Target, the bifunctional protein PyrR from Macrococcus caseolyticus: MDKRIILDDKAIDRTLTRIAHEILENNKGAHDLVLLGIRTRGIYLAQRIQSKIEKIDGITVPTGVLDVTQYRDDITDRVSQDVVAYKIDTDMNNRHVVIVDDVLYTGRTVRASLDAILDHVRPKRISLATLIDRGHRELPIRADFIGKNIPTALSEEIVVMLDEVDDKTQVYIK

Starting design, a 74-residue minibinder: MNKEKLKEIVDEFTEKVFEHIKKYPNGKASIFLVVTDKDGEVVSSIAYKVKINDEFLELLAEYMEKLLKVVDER

A model of the two together, with the target as the first chain:
């Protein structure tokens, strides 16, 4: 397996610090912010951003999870739909919700997440933060806060590793 | 009302619901739960899409009983 390291742990840490500052600047503080991390690695990225915001502003931003599950249709053996659940320990109405993901690809996971949120609540605003934008959007969905743009060939894969689940923090392309 | 105990029950329920979704994918029932404390403050806000079958109804009944015990304790 040939792989090329794009971001090491220190670069990721600096990038998430920059994203935390950008979110705070865009929102003019932290008081109405909510973070929703897309499982699996988006959750840990959201938690890291939460910690950085707390260090900057002294406020613990409510942080929840979005769980997006793709299931194969038994008949066609293809992914039939995204099933999205979320959990957050605060009211999201009239708040600025920032969805956090590790890699933005086609935009379909983000679209499913938006549908799930908007079915039941009326946030004041929804924004997207992603560590990597790899291109190949199939929907008009862009991140508001981007770690790094890494245009990829269709055959290439971006892999994000985080110590919380992978015992190493890095981003590589393979 | 013990907010930490409410959160613990909701977290456990959520894990069981995810197991149910994995077992019965493509469920279409939309469930939205908001759990509040006695002062009306939101403790948890949860949304799922699940298959409603006897197994889910038993799961739901179990966790409603757990929540009622916390509400009734003083």
């Amino acid at each position: 397996m040939d792989k090329r390291i794009i971001l090491d742990d220190k670069a990721i840490d600096r990038t998430l610090t920059r994203i935390a500052h950008e979110i705070l600047e865009n929102n003019k503080g932290a008081h109405d912010l909510v973070l929703l991390g897309i499982r699996t690695r988006g959750i840990y990225l959201a938690q890291r951003i939460q910690s950085k915001i707390e260090k900057i502003d002294g406020i613990t931003v409510p942080t929840g999870v979005l769980d997006v599950t793709q299931y194969r249709d038994d008949i066609t053996d293809r992914v039939s739909q995204d099933v999205v659940a979320y959990k957050i320990d605060t009211d999201m109405n009239n708040r600025h919700v920032v969805i956090v993901d590790d890699v933005l690809y086609t935009g379909r996971t983000v679209r499913a997440s938006l549908d799930a949120i908007l079915d039941h609540v009326r946030p004041k605003r929804i924004s997207l933060a992603t560590l990597i934008d790899r291109g190949h959007r199939e929907l008009p969905i862009r991140a508001d806060f981007i770690g790094k743009n890494i245009p990829t060939a269709l055959s290439e894969e971006i892999v994000v590793m985080l110590d919380e689940v992978d015992d190493k923090t890095q981003v590589y392309i393979k | 009302m013990n907010k930490e105990k409410l959160k613990e029950i909701v977290d456990e329920f959520t894990e069981k619901v995810f197991e149910h979704i994995k077992k019965y994918p493509n469920g279409k029932a939309s469930i939205f739960l908001v759990v509040t404390d006695k002062d009306g403050e939101v403790v948890s806000s949860i949304a799922y899409k699940v298959k409603i079958n006897d197994e889910f109804l038993e799961l739901l009944a179990e966790y409603m009983e757990k929540l009622l015990k916390v509400v009734d304790e003083r």

The site centres on the target strand from D82 to I88 and the loop after it, D89 to D91. Around them lie V65 and D67 on another strand, H120 in a helix, and R39 and V121 in loops. All structures and outcomes here come from computer prediction, and none is measured in an experiment. Each candidate is built on the baseline, the best design so far, and compared with it. The first baseline is the starting design, which has no reliable predicted position on PyrR.

K7Y, in the binder's first helix, leaves predicted binding about the same. The tyrosine rests against target D89 in the model, but that brings no clear benefit, so K7 stays.

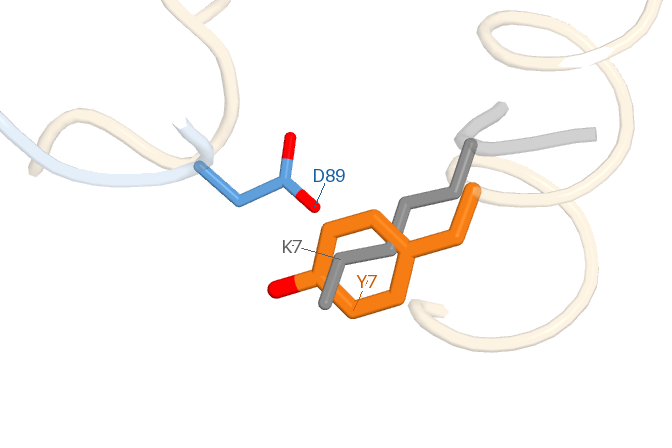
K7Y beside target D89, with the old side chain in gray, the new one in orange and target residues in blue. Here and below, any dashes link polar atoms that lie close in one sampled model; the discussion ignores those that don't recur across predictions.

K28R makes no real difference to predicted binding. It trades one positive side chain for another in a binder loop, the binder still has no settled placement, and the substitution is dropped.

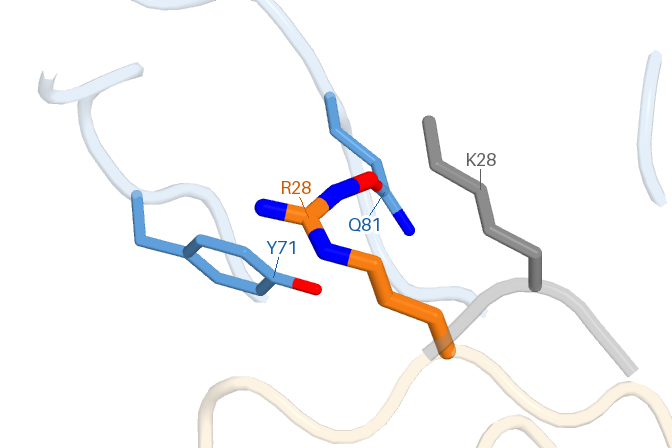
K28R with target Y71 and Q81.

N26S, another loop substitution, is predicted to be neutral. A smaller polar side chain leaves the docking as uncertain as before, and the starting design remains the baseline.

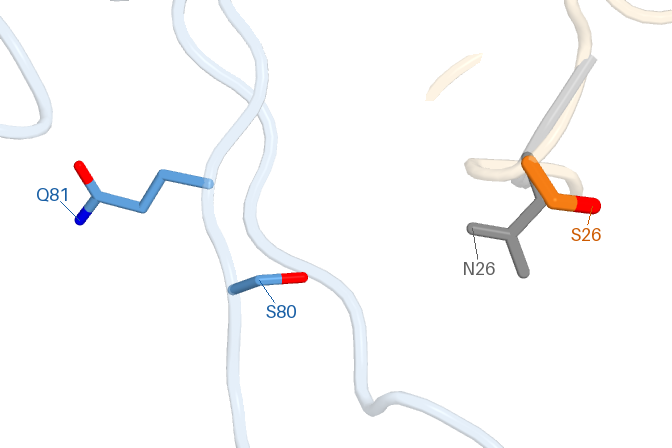
N26S with target S80 and Q81.

T14Y, in the first helix, is predicted to strengthen binding greatly. The binder now takes up a defined position, with the tyrosine lying against target V65, D67, A85, Y86 and K87 and forming hydrogen bonds to D67 and the backbone of A85 and Y86. Threonine also has a hydroxyl, but tyrosine carries it much farther out, on a ring that offers a broad packing surface. That combination probably anchors the helix. This candidate becomes the baseline.

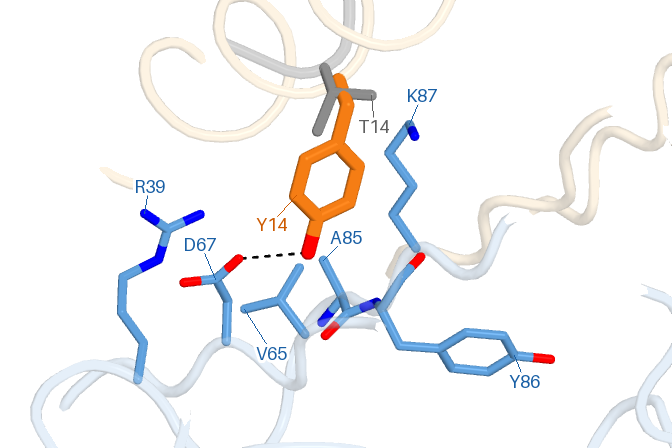
T14Y among target R39, V65, D67, A85, Y86 and K87.

Together, D11E and Y14W sharply weaken predicted binding. In the baseline, binder D11 forms a salt bridge with target K87, close to the like charge of D89, while Y14 makes its hydrogen bonds. The candidate cannot be placed reliably at all. Tryptophan is bulkier and lacks the hydroxyl, a plausible cause, though the longer acid at 11 may contribute. Neither is kept.

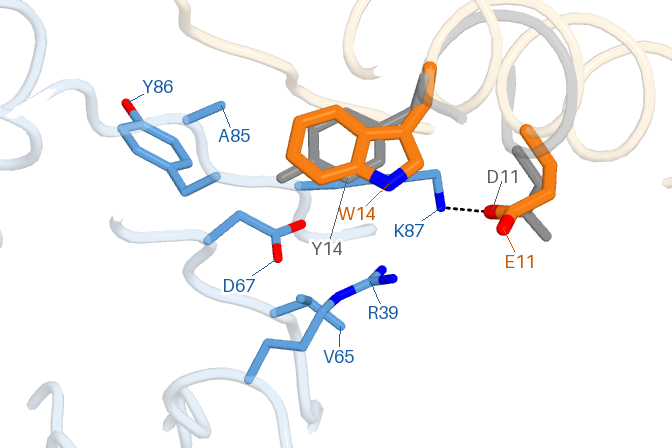
Y14W and D11E with target residues including D67, Y86 and K87.

F18L in the first helix, paired with I46Y in the second strand, is predicted to strengthen binding. Where F18 touches target D67 and V84, the smaller leucine touches only D67, and position 46 lies against target K87 before and after. Elsewhere, binder K7 and E15 gain salt bridges to target D89 and K87 respectively, and binder V43 gains a backbone hydrogen bond to T90. Meanwhile the binder loses the D11 bridge to K87, the Y14 contact with V65 and the V42 contact with T90. The interface seems to resettle, and neither substitution can take the credit alone. Both enter the baseline.

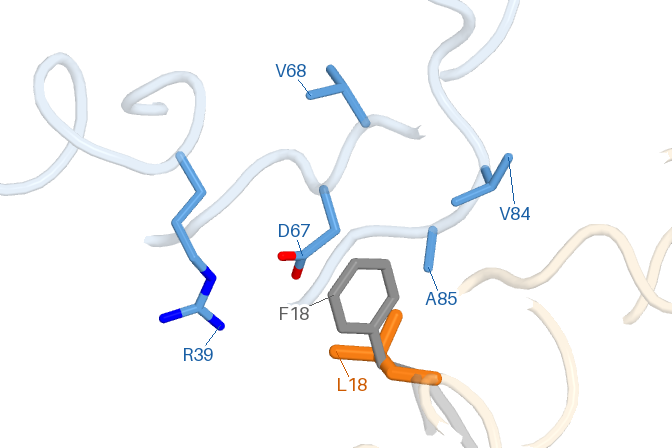
F18L with target R39, D67, V68, V84 and A85.

Y14R with K49Y is predicted to weaken binding severely. Baseline K49, on the second strand, forms a salt bridge with target D82, and both touches V84 and pairs with its backbone. Tyrosine cannot supply that charge, and arginine at 14 gives up the aromatic ring. Either loss could explain why the binder no longer docks convincingly, and both substitutions are discarded.

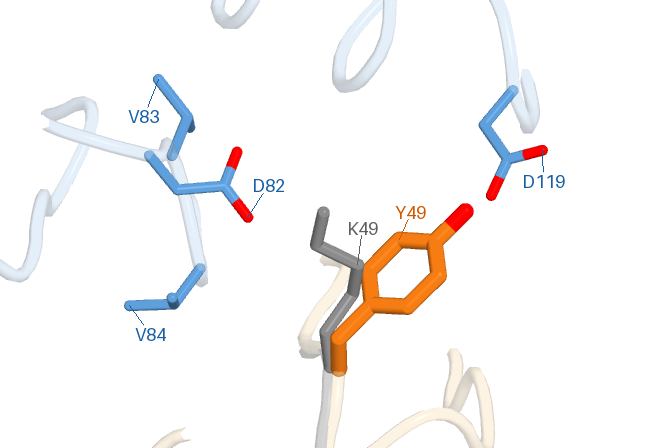
K49Y, laid onto the earlier design's pose, with target D82, V83, V84 and D119.

Y14A alone causes a large drop in predicted binding. A methyl group cannot replace the ring's packing or the hydrogen bonds to target D67 and the Y86 backbone, and the binder loses its defined position. This is direct support for Y14 as an anchor, and it stays.

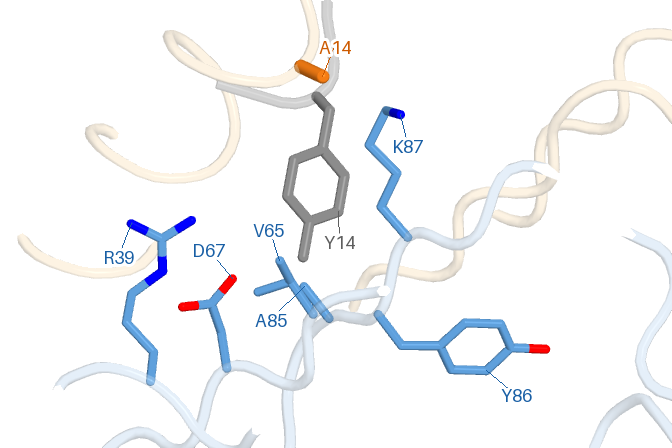
Y14A facing target V65, D67 and A85 to K87.

A47T and Y48M, neighbours on the second strand, are predicted to weaken binding greatly. Threonine keeps alanine's backbone pairing and packing with target Y86 and adds a contact with A85, while position 48 only grazes V84 and A85 with either side chain. However, binder Y14 and S45 lose their hydrogen bonds to the backbone of target Y86 and T90. A branched residue at 47 might nudge the strand out of place, but its effect cannot be separated from that of Y48M. The baseline stands.

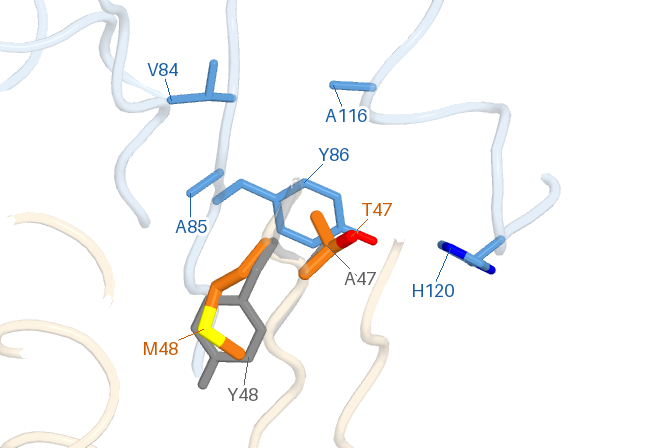
A47T and Y48M with target V84, A85, Y86, A116 and H120.

Combining Y14A with F32P makes predicted binding far weaker. F32, on the binder's first strand, normally sits against target H120 and V121, and this candidate has no dependable placement. Proline suits strands poorly because it lacks a backbone NH, but Y14A is already very damaging alone, so this says little about position 32. Both are left behind.

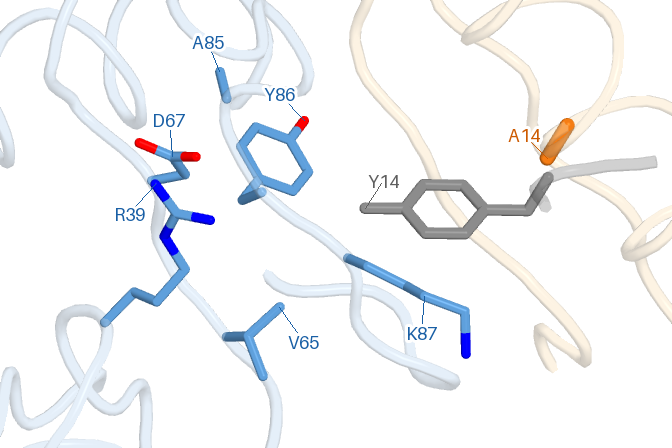
Y14A, from the paired substitution, with target R39, V65, D67 and A85 to K87.

Y46F is predicted to weaken binding by a wide margin. Both rings lie against target K87, and the deleted hydroxyl has no modelled hydrogen bond. The binder loses the E15 bridge to K87 and the V43 backbone bond to T90, while D11, Y14 and V42 recover their earlier contacts with K87, V65 and T90. These exchanges do not explain so large a loss. The candidate is set aside.

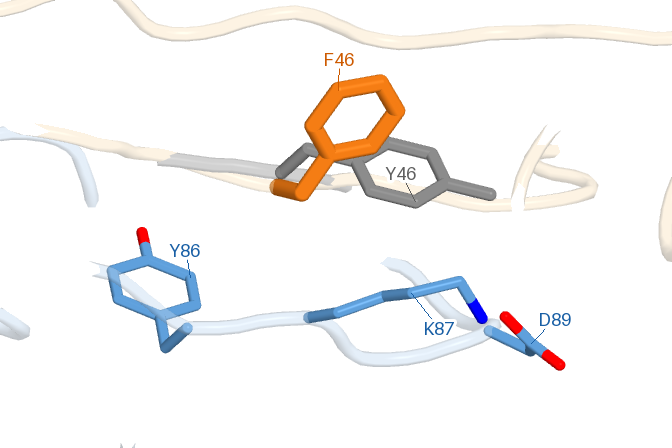
Y46F beside target Y86, K87 and D89.

With Y14F, predicted binding falls steeply. The ring still meets target A85, Y86 and K87 and now touches V65, but the contact with D67 is gone, as are the hydrogen bonds to D67 and the Y86 backbone. Among other shifts, binder E15 loses its salt bridges to target R39 and K87. Packing alone appears insufficient at 14, where the hydroxyl has polar partners, so tyrosine is retained.

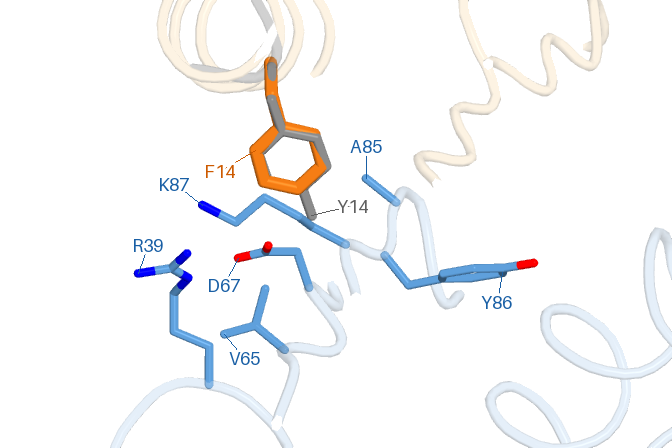
Y14F among target R39, V65, D67 and A85 to K87.

Y46A is predicted to strengthen binding. Alanine still touches target K87, and binder V10 and D11 now close in on that lysine, with D11 restoring its salt bridge. The K7 and E15 bridges to target D89 and K87 are lost, along with the V43 bond to T90. A small side chain may let K87 settle against the helix, although size cannot explain why tyrosine does so much better than phenylalanine. A46 joins the baseline.

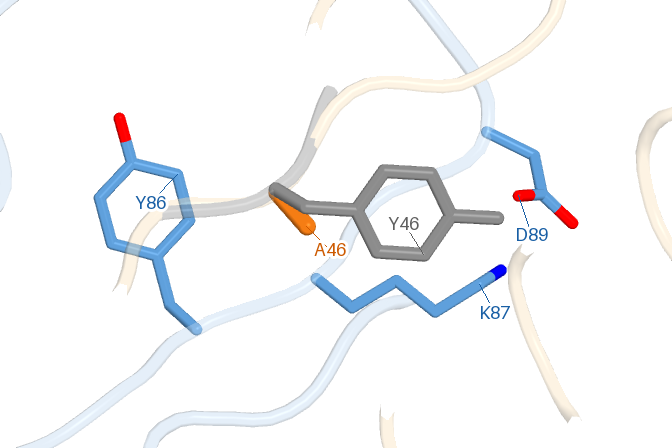
Y46A beside target Y86, K87 and D89.

L18N weakens predicted binding. Leucine rests against target D67, whereas asparagine only brushes D67, V84 and A85. The polar amide probably gives up useful packing without earning a hydrogen bond in return, so L18 stays.

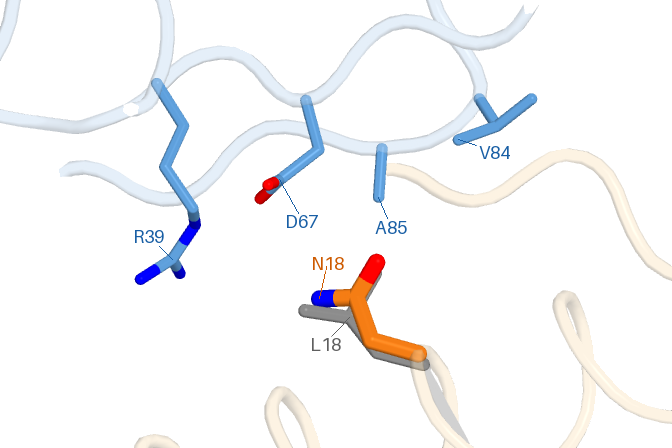
L18N with target R39, D67, V84 and A85.

V42K, in the loop before the second strand, is predicted to weaken binding. Valine contacts target T90 and D91. Lysine keeps D91 and forms a salt bridge with it, but leaves T90, and binder S45 loses a hydrogen bond to the target I88 backbone. The new charge pair may be worth less than the close fit it displaces, and V42 is kept.

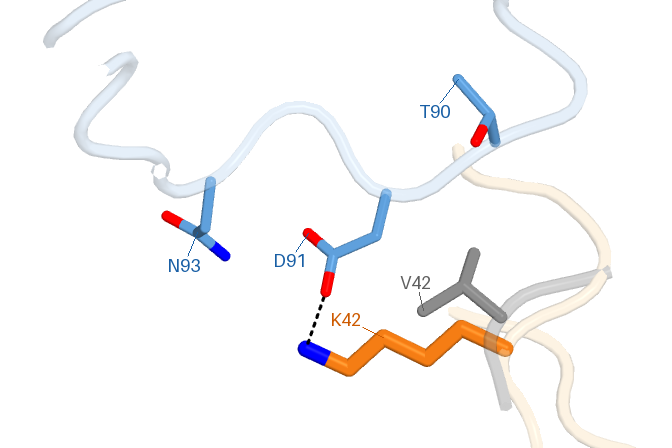
V42K with target T90, D91 and N93.

S30D in the first strand, together with A46I, lowers predicted binding. Aspartate preserves serine's hydrogen bond to target H120 but brings a negative charge close to target D119. Isoleucine, like alanine, touches K87. Binder Y48 gains contact with target A85, while F32 loses V121 and S45 loses its bond to the T90 backbone. Charge repulsion and added bulk at 46 are both reasonable suspects, and neither substitution is adopted.

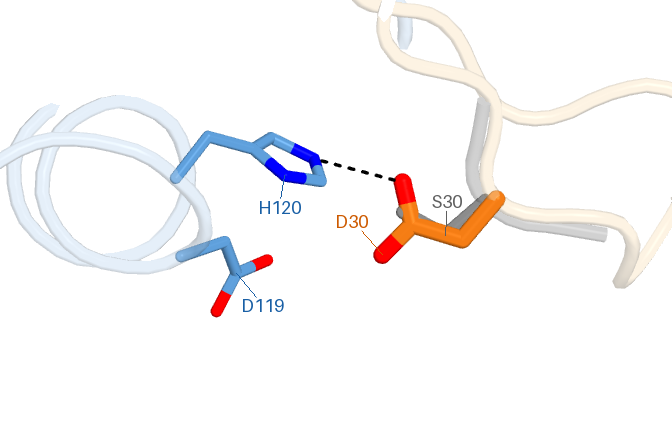
S30D beside target D119 and H120.

K7N is predicted to weaken binding. Either side chain touches target D89, but with asparagine, binder S44 loses its packing and hydrogen bond there, and S45 loses a bond to the I88 backbone. Since uncharged tyrosine is neutral here in the poorly docked starting design, reach may matter as well as charge. K7 stays.

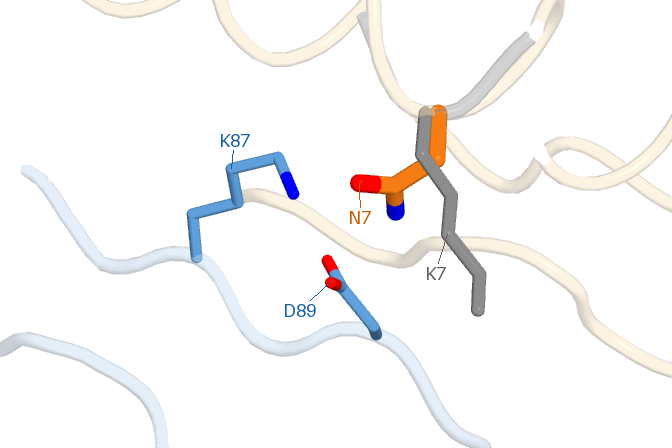
K7N with target K87 and D89.

The best design overall is the Y46A candidate, which differs from the start by T14Y, F18L and I46A. It has a confidently modelled interface and is predicted to bind far more strongly than the starting design.

Its sequence: MNKEKLKEIVDEFYEKVLEHIKKYPNGKASIFLVVTDKDGEVVSSAAYKVKINDEFLELLAEYMEKLLKVVDER

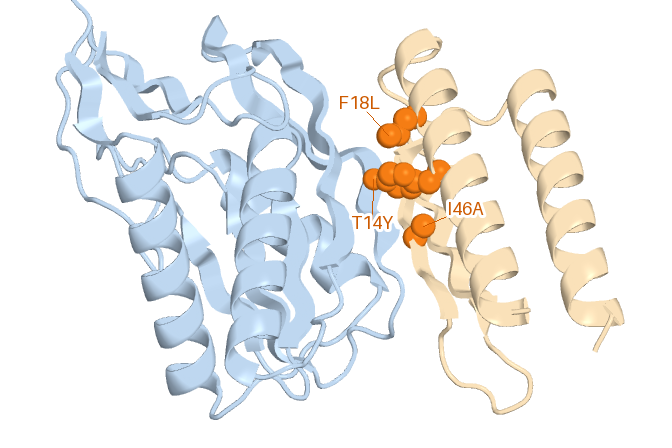
The final complex, with the target in pale blue, the binder in pale orange and side chains that differ from the start as orange spheres.

Against this target, the predictions favor tyrosine at binder position 14 above all, with its ring along target A85 to K87 and its hydroxyl bonded to D67 and nearby backbone. They also favor a binder strand that pairs with the target's backbone, through S45, A47 and K49 opposite I88, Y86 and V84. Alanine is the best residue tried at 46, where it surrounds target K87 together with V10 and D11.

Around that core, the favored design places nonpolar L18, I21, F32 and V42 against target D67, V84, H120/V121 and T90/D91 respectively. Its charged D11, E15 and K49 pair with target K87, R39 and D82, its small polar S30 and S44 bond to H120 and D89, and the long K7 reaches D89. The predictions disfavor replacing Y14, as well as phenylalanine at 46, asparagine at 7 or 18, and lysine at 42. An acid at 30, proline at 32 and the substitutions tried at 47 to 49 also call for caution, though the evidence there comes only from pairs.